# A helical minibinder against carbon monoxide dehydrogenase

The binder covers a broad, largely hydrophobic surface of a bacterial carbon monoxide dehydrogenase, where strands meet helices and charged side chains line the rim. All structures and outcomes here are computed, so experiments might show different effects on binding.

Target sequence: MVRLKIEGSFVVDAPRETVWRYITDPEHVGPSLPGCEEIEVISPELYKATVKVGVGPIKAKFKLDVEITEERFPEFVETLTRGEEGGRASSVTAHNELRLTDLEDGSTEVSYLSDVNIVGRLGKFGLGVMKKIANKLGKQFAATLTERIKAAEGVES

Starting binder, 87 residues: GEEEERRLEERVQNVTREELREFLSQNNLGDLPEEDFEELRSFLRNEFSVDDFFELFMLFLASMPVFGFAAIFAVRFLFGLLEYFSQ

Predicted structure:
Amino acid sequence: MVRLKIEGSFVVDAPRETVWRYITDPEHVGPSLPGCEEIEVISPELYKATVKVGVGPIKAKFKLDVEITEERFPEFVETLTRGEEGGRASSVTAHNELRLTDLEDGSTEVSYLSDVNIVGRLGKFGLGVMKKIANKLGKQFAATLTERIKAAEGVES
Amino acid sequence: GEEEERRLEERVQNVTREELREFLSQNNLGDLPEEDFEELRSFLRNEFSVDDFFELFMLFLASMPVFGFAAIFAVRFLFGLLEYFSQ
Repeated sequence: MVRLKIEGSFVVDAPRETVWRYITDPEHVGPSLPGCEEIEVISPELYKATVKVGVGPIKAKFKLDVEITEERFPEFVETLTRGEEGGRASSVTAHNELRLTDLEDGSTEVSYLSDVNIVGRLGKFGLGVMKKIANKLGKQFAATLTERIKAAEGVES
Repeated sequence: GEEEERRLEERVQNVTREELREFLSQNNLGDLPEEDFEELRSFLRNEFSVDDFFELFMLFLASMPVFGFAAIFAVRFLFGLLEYFSQ
């Protein structure tokens, strides 16, 4: 079993309630995940997602249960996520936090934390570089999100 | 199958600097510092397996709390990596 923590933050040039709508929209998440076939809503606090990977000889089916354990609109959400892939007998549990903080200039700081336990061989990896790549991609996400919000909210030129 | 998975592993393990730079550039990571680039390349050449990909994929999927997290881009990166080298 391997435990690791992934954390970071980025800034989005929009008010907190606007950022919340875009970050938490299920129609945004599903299409953004490669191979996401289905998201089933069991209750307001419980979602199931099925993600299939089919690239060349690689075929796998991941099942994720996402439980919302705390939600305070528009500032905080906490989830417990459990995932498994049956063909390789791997499983994961993650405690996730997302926090939105108003900044003085009217922008929003998005802070995230994931505390992950995974059963498998992952501990032999160079996880340091994967964390760096994830952080870099997170900042690219912030820039993309900012542009989408500006386009959708009618920012005049 | 298993034999095709082994061929994919060998293809990834034989990645050249040019191939990896091209892939990174296509994914907006062309400015990755040389130290991190070499660490990634070393990982791919020496340690990559299909099982390790699935564990990384699960790691980032599980790190995506309710919708829209930055981990989406990490998942897309991993999927793109596998797709690039399966050609």

The binder's fourth helix lies along the target's strands, its fifth reaches the flanking helices, and acidic residues pair with target R88, K132 and K136. Each trial is compared with the working design, the best variant so far. Residues belong to the binder unless marked as the target's.

## Trial 1: E55L and A62L

With E55L and A62L, affinity is predicted to stay put. L55 gives up glutamate's hydrogen bonds to the backbone of target R121 and L122. L62 reaches target L64, R82 and G83, and its backbone hydrogen bond moves from target N96 to T81. Gain and loss may cancel, and neither mutation is kept.

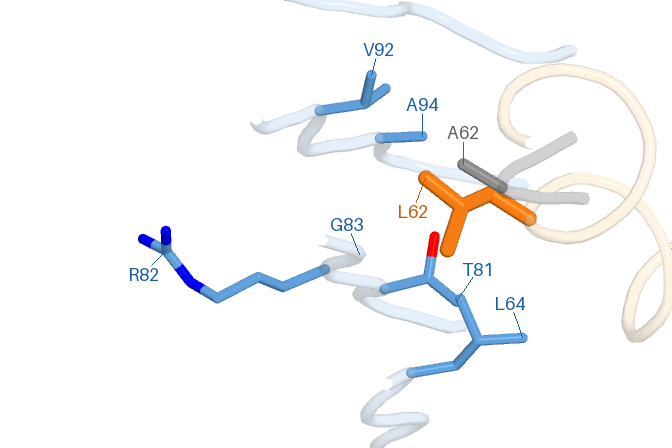
A62L near target L64, T81 and V92, with the old side chain gray, the new one orange and target residues blue. In every panel, a dashed line is a polar contact in that particular model; a bond that most other predictions lack is treated as absent in the text.

## Trial 2: F54I

Our model suggests that F54I enhances recognition of the target. Isoleucine retains contact with target F62 and R88, exchanging target I58 and A60 for E85. A compact, branched hydrophobe seems to fit this site better than a ring. F54I enters the working design.

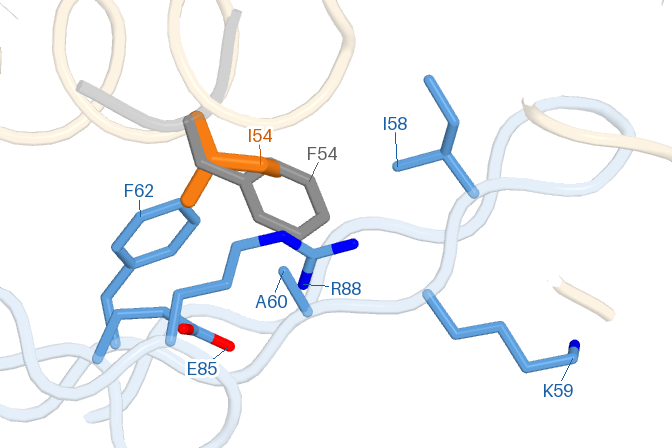
F54I among target I58, A60, F62, E85 and R88.

## Trial 3: E39D, L59Q and V66K

If the binder takes on E39D, L59Q and V66K, its engagement with the target is expected to be preserved. D39 still touches target V129, and Q59 adds target I118. K66 forms a salt bridge with target E71 but leaves target V77 and T79, so the ion pair may only repay lost packing. The working design is unchanged.

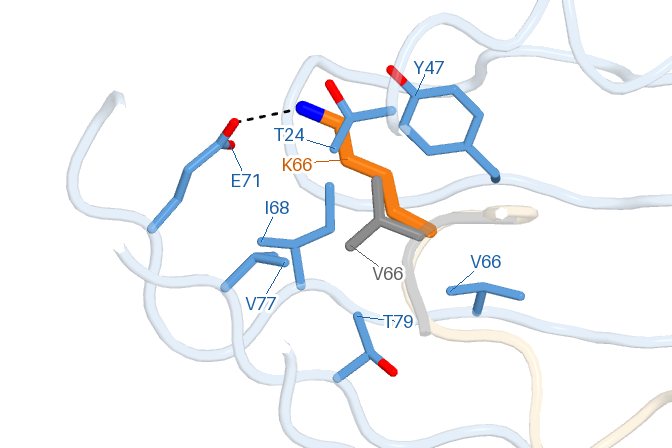
V66K beside target T24, I68, E71, V77 and T79.

## Trial 4: E55D and M58L

Swap in E55D and M58L, and predicted binding ends up stronger. The shorter D55 preserves the hydrogen bonds to target S90 and the backbone of target R121 and L122. L58 keeps methionine's neighbors and adds target G83. Less flexible side chains may make similar contacts at a lower entropic cost, although their contributions cannot be separated. Both are kept.

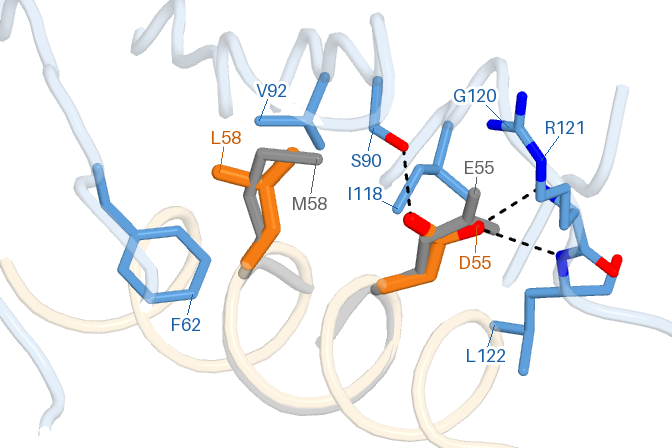
M58L and E55D with target F62, S90, V92, R121 and L122.

## Trial 5: D52T and L82V

With D52T and L82V, computed affinity increases. T52 rests against target R121 as well as L122, while V82 meets target V55 and I58 just as leucine does. Threonine's methyl group may suit the nonpolar parts of the target loop, but either mutation could be responsible. Both carry forward.

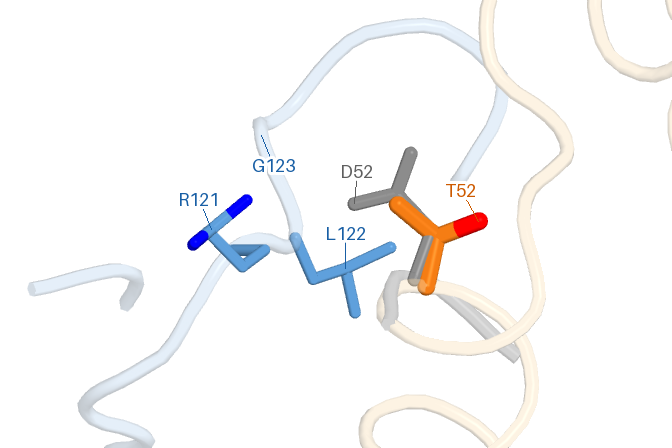
D52T beside target R121, L122 and G123.

## Trial 6: F57M and F79I

The model suggests that F57M and F79I improve recognition. M57 stays against target F62 but loses target V53, and I79 retains target P34, V53 and V55. With no new partners gained, the contacts do not explain the improvement. Both mutations join the working design.

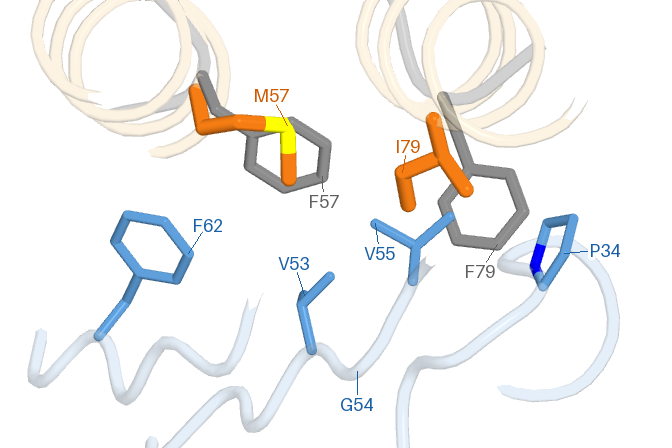
F79I and F57M near target P34, V53, V55 and F62.

## Trial 7: G68P and F73A

If the binder takes on G68P and F73A, its modelled engagement holds steady. Proline reaches target I23 and V29, where glycine has no lasting contact. A73 keeps target L137 but loses the ring's contact with target F141. One patch of packing may offset the other, and the pair is set aside.

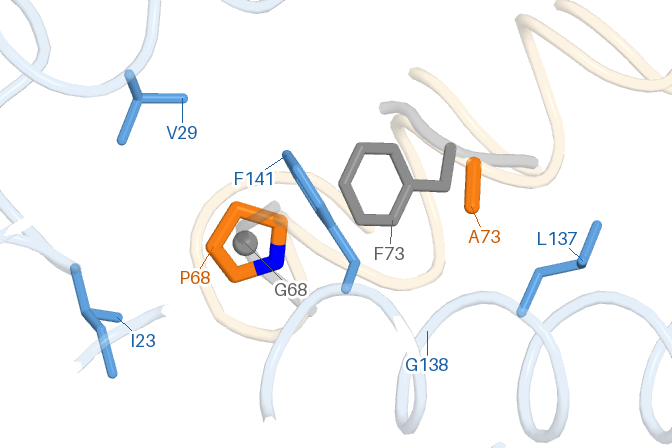
F73A and G68P with target I23, V29, L137 and F141.

## Trial 8: S63Q and G68P

Swap in S63Q and G68P, and the variant is predicted to bind much like the working design. Serine only grazes the target's strands, whereas Q63 settles against target S114. P68 meets target V29, but F67 loses target A134. The added contacts bring no evident net benefit, and the variant is not adopted.

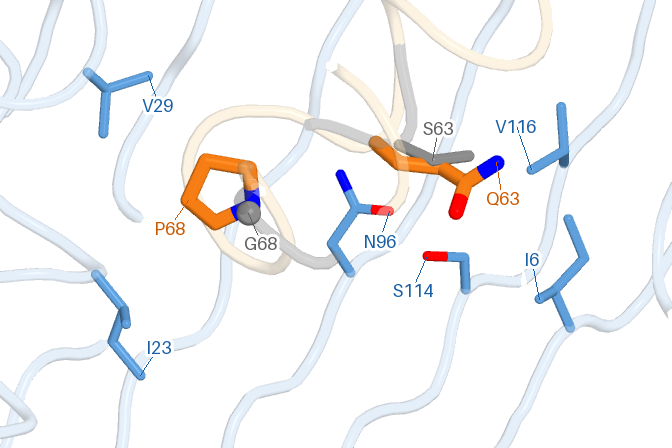
S63Q and G68P near target I6, V29, N96 and S114.

## Trial 9: I54S and V75W

With I54S and V75W, affinity is expected to decrease. S54 retains only target R88, losing target F62 and E85, and the salt bridge from E5 to target R88 disappears. W75 spreads from target L33 onto P34, V51 and V53. Lost hydrophobic packing at position 54 is a plausible cause, though tryptophan's bulk could also contribute. Both are dropped.

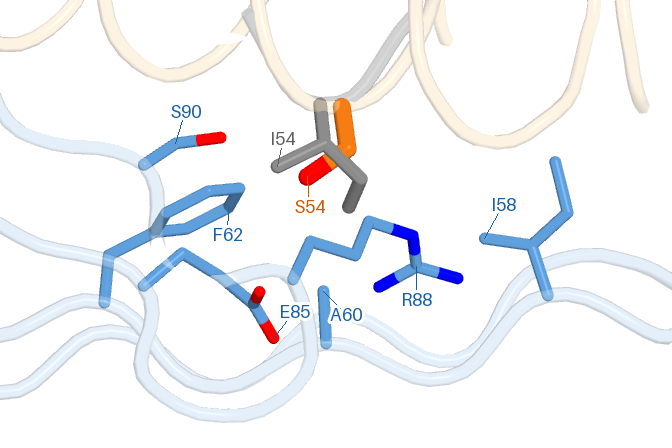
I54S among target F62, E85, R88 and S90.

## Trial 10: L29F and V82L

Our model suggests that L29F and V82L hinder recognition. F29 adds target I133 to its contacts with K136 and L137, and L82 keeps valine's partners. Elsewhere, F53 leaves target I58, and P65 leaves target V66 and T79. The larger side chains may disturb how the binder sits, and neither is kept.

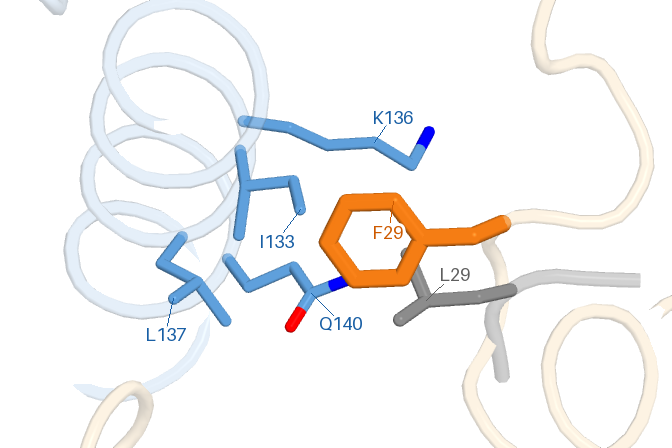
L29F beside target I133, K136, L137 and Q140.

## Trial 11: L61P and F67N

If the binder takes on L61P and F67N, its predicted engagement is impaired. P61 touches target L33 in place of F62 and L64, while N67 keeps target Y112 but loses A134. Proline lacks the amide hydrogen needed within a helix, making it the likelier cause, although this trial does not isolate it. The working design stands.

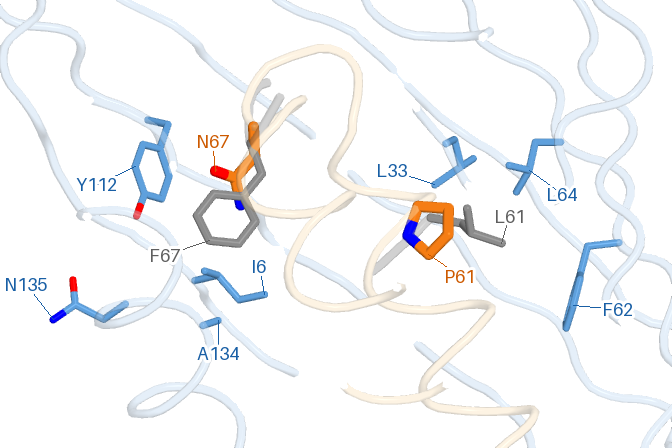
F67N and L61P with target L33, F62, L64, Y112 and A134.

## Trial 12: A70L and E83I

Swap in A70L and E83I, and computed binding ends up about the same. Alanine only brushes target G138 and F141, whereas L70 lies against target Y112 and G138. I83 meets target V55, as glutamate does. Extra hydrophobic surface appears to buy little here, and neither mutation carries forward.

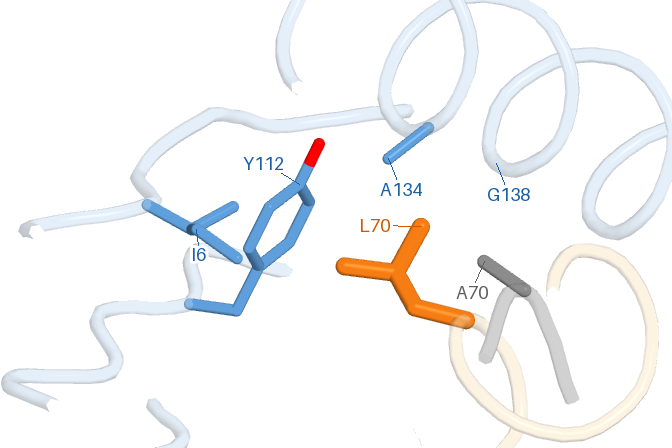
A70L near target I6, Y112, A134 and G138.

## Trial 13: F43I and F67K

With F43I and F67K, affinity is predicted to change little. I43 keeps target G126 and trades target L122 and M130 for F125 and V129. K67 has no stable target partner, which suggests that the ring's contacts with target Y112 and A134 are dispensable. The pair is not retained.

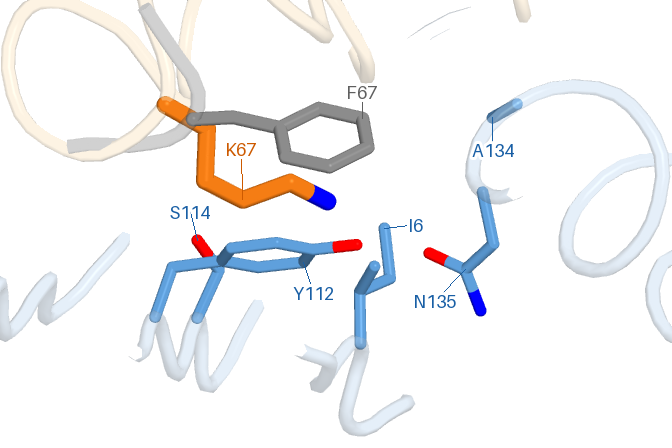
F67K with target I6, Y112, S114 and A134.

## Trial 14: S63Q, F67N and F73A

The model suggests that S63Q, F67N and F73A together enhance recognition. Q63 turns glancing contacts into packing against target I6 and S114. N67 keeps target Y112 and A73 keeps target L137, while they release target A134 and F141, respectively. Nearby, L59 gains target I118. Each mutation appears in an earlier variant that brings no gain, so the benefit may depend on the combination. All three are kept.

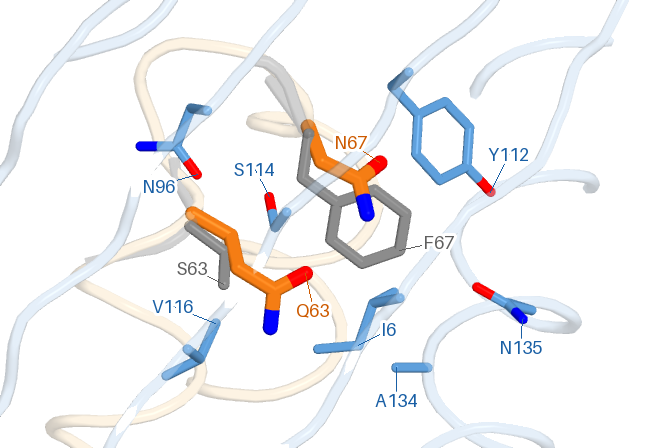
S63Q and F67N near target I6, Y112, S114 and A134.

## Trial 15: A62L and V66H

If the binder takes on A62L and V66H, its engagement is expected to weaken. L62 again shifts a backbone hydrogen bond from target N96 to T81. H66 hydrogen-bonds to target N96 and S114, while Q63 exchanges its packing for a hydrogen bond and P65 leaves target T79. Since A62L is tolerated in trial 1, histidine or crowding between the enlarged residues may be responsible. Both are dropped.

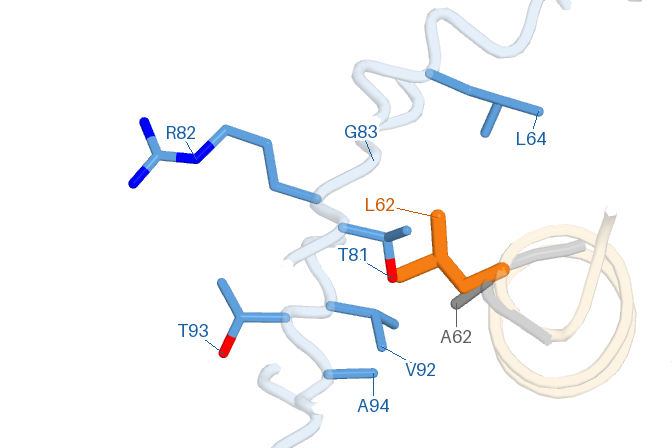
A62L among target T81, R82, V92 and T93.

## The final design

The best design is that of trial 14, with a confidently modelled interface and predicted binding far better than the start's. It carries D52T, F54I, E55D, F57M, M58L, S63Q, F67N, F73A, F79I and L82V.

Final sequence: GEEEERRLEERVQNVTREELREFLSQNNLGDLPEEDFEELRSFLRNEFSVDTFIDLMLLFLAQMPVNGFAAIAAVRFLIGLVEYFSQ

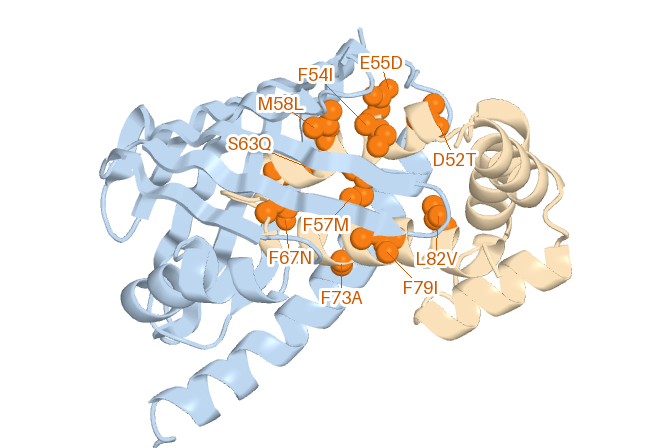
The final complex, with the target pale blue, the binder pale orange and side chains that differ from the start as orange spheres.

## What this target wants

The predictions favor a hydrophobic center of medium-sized side chains: I54, M57, L58 and L61 around target F62, with I79 and V82 beside target V55. Only the preference for I54 over phenylalanine rests on a single mutation. The aromatics F60, F69 and F77 cover the target's helices but are never varied, whereas positions 67 and 73 manage without rings.

Among polar residues, the predictions favor a short acid at 55 facing the backbone of target R121 and L122, threonine at 52, and glutamine at 63 when accompanied by N67 and A73. At the rim, E5, D31, D36 and D51 pair with the target's arginines and lysines.

The changes to avoid, each judged only within a pair, are serine at 54 with tryptophan at 75, larger residues at 29 and 82, proline at 61, and leucine at 62 with histidine at 66.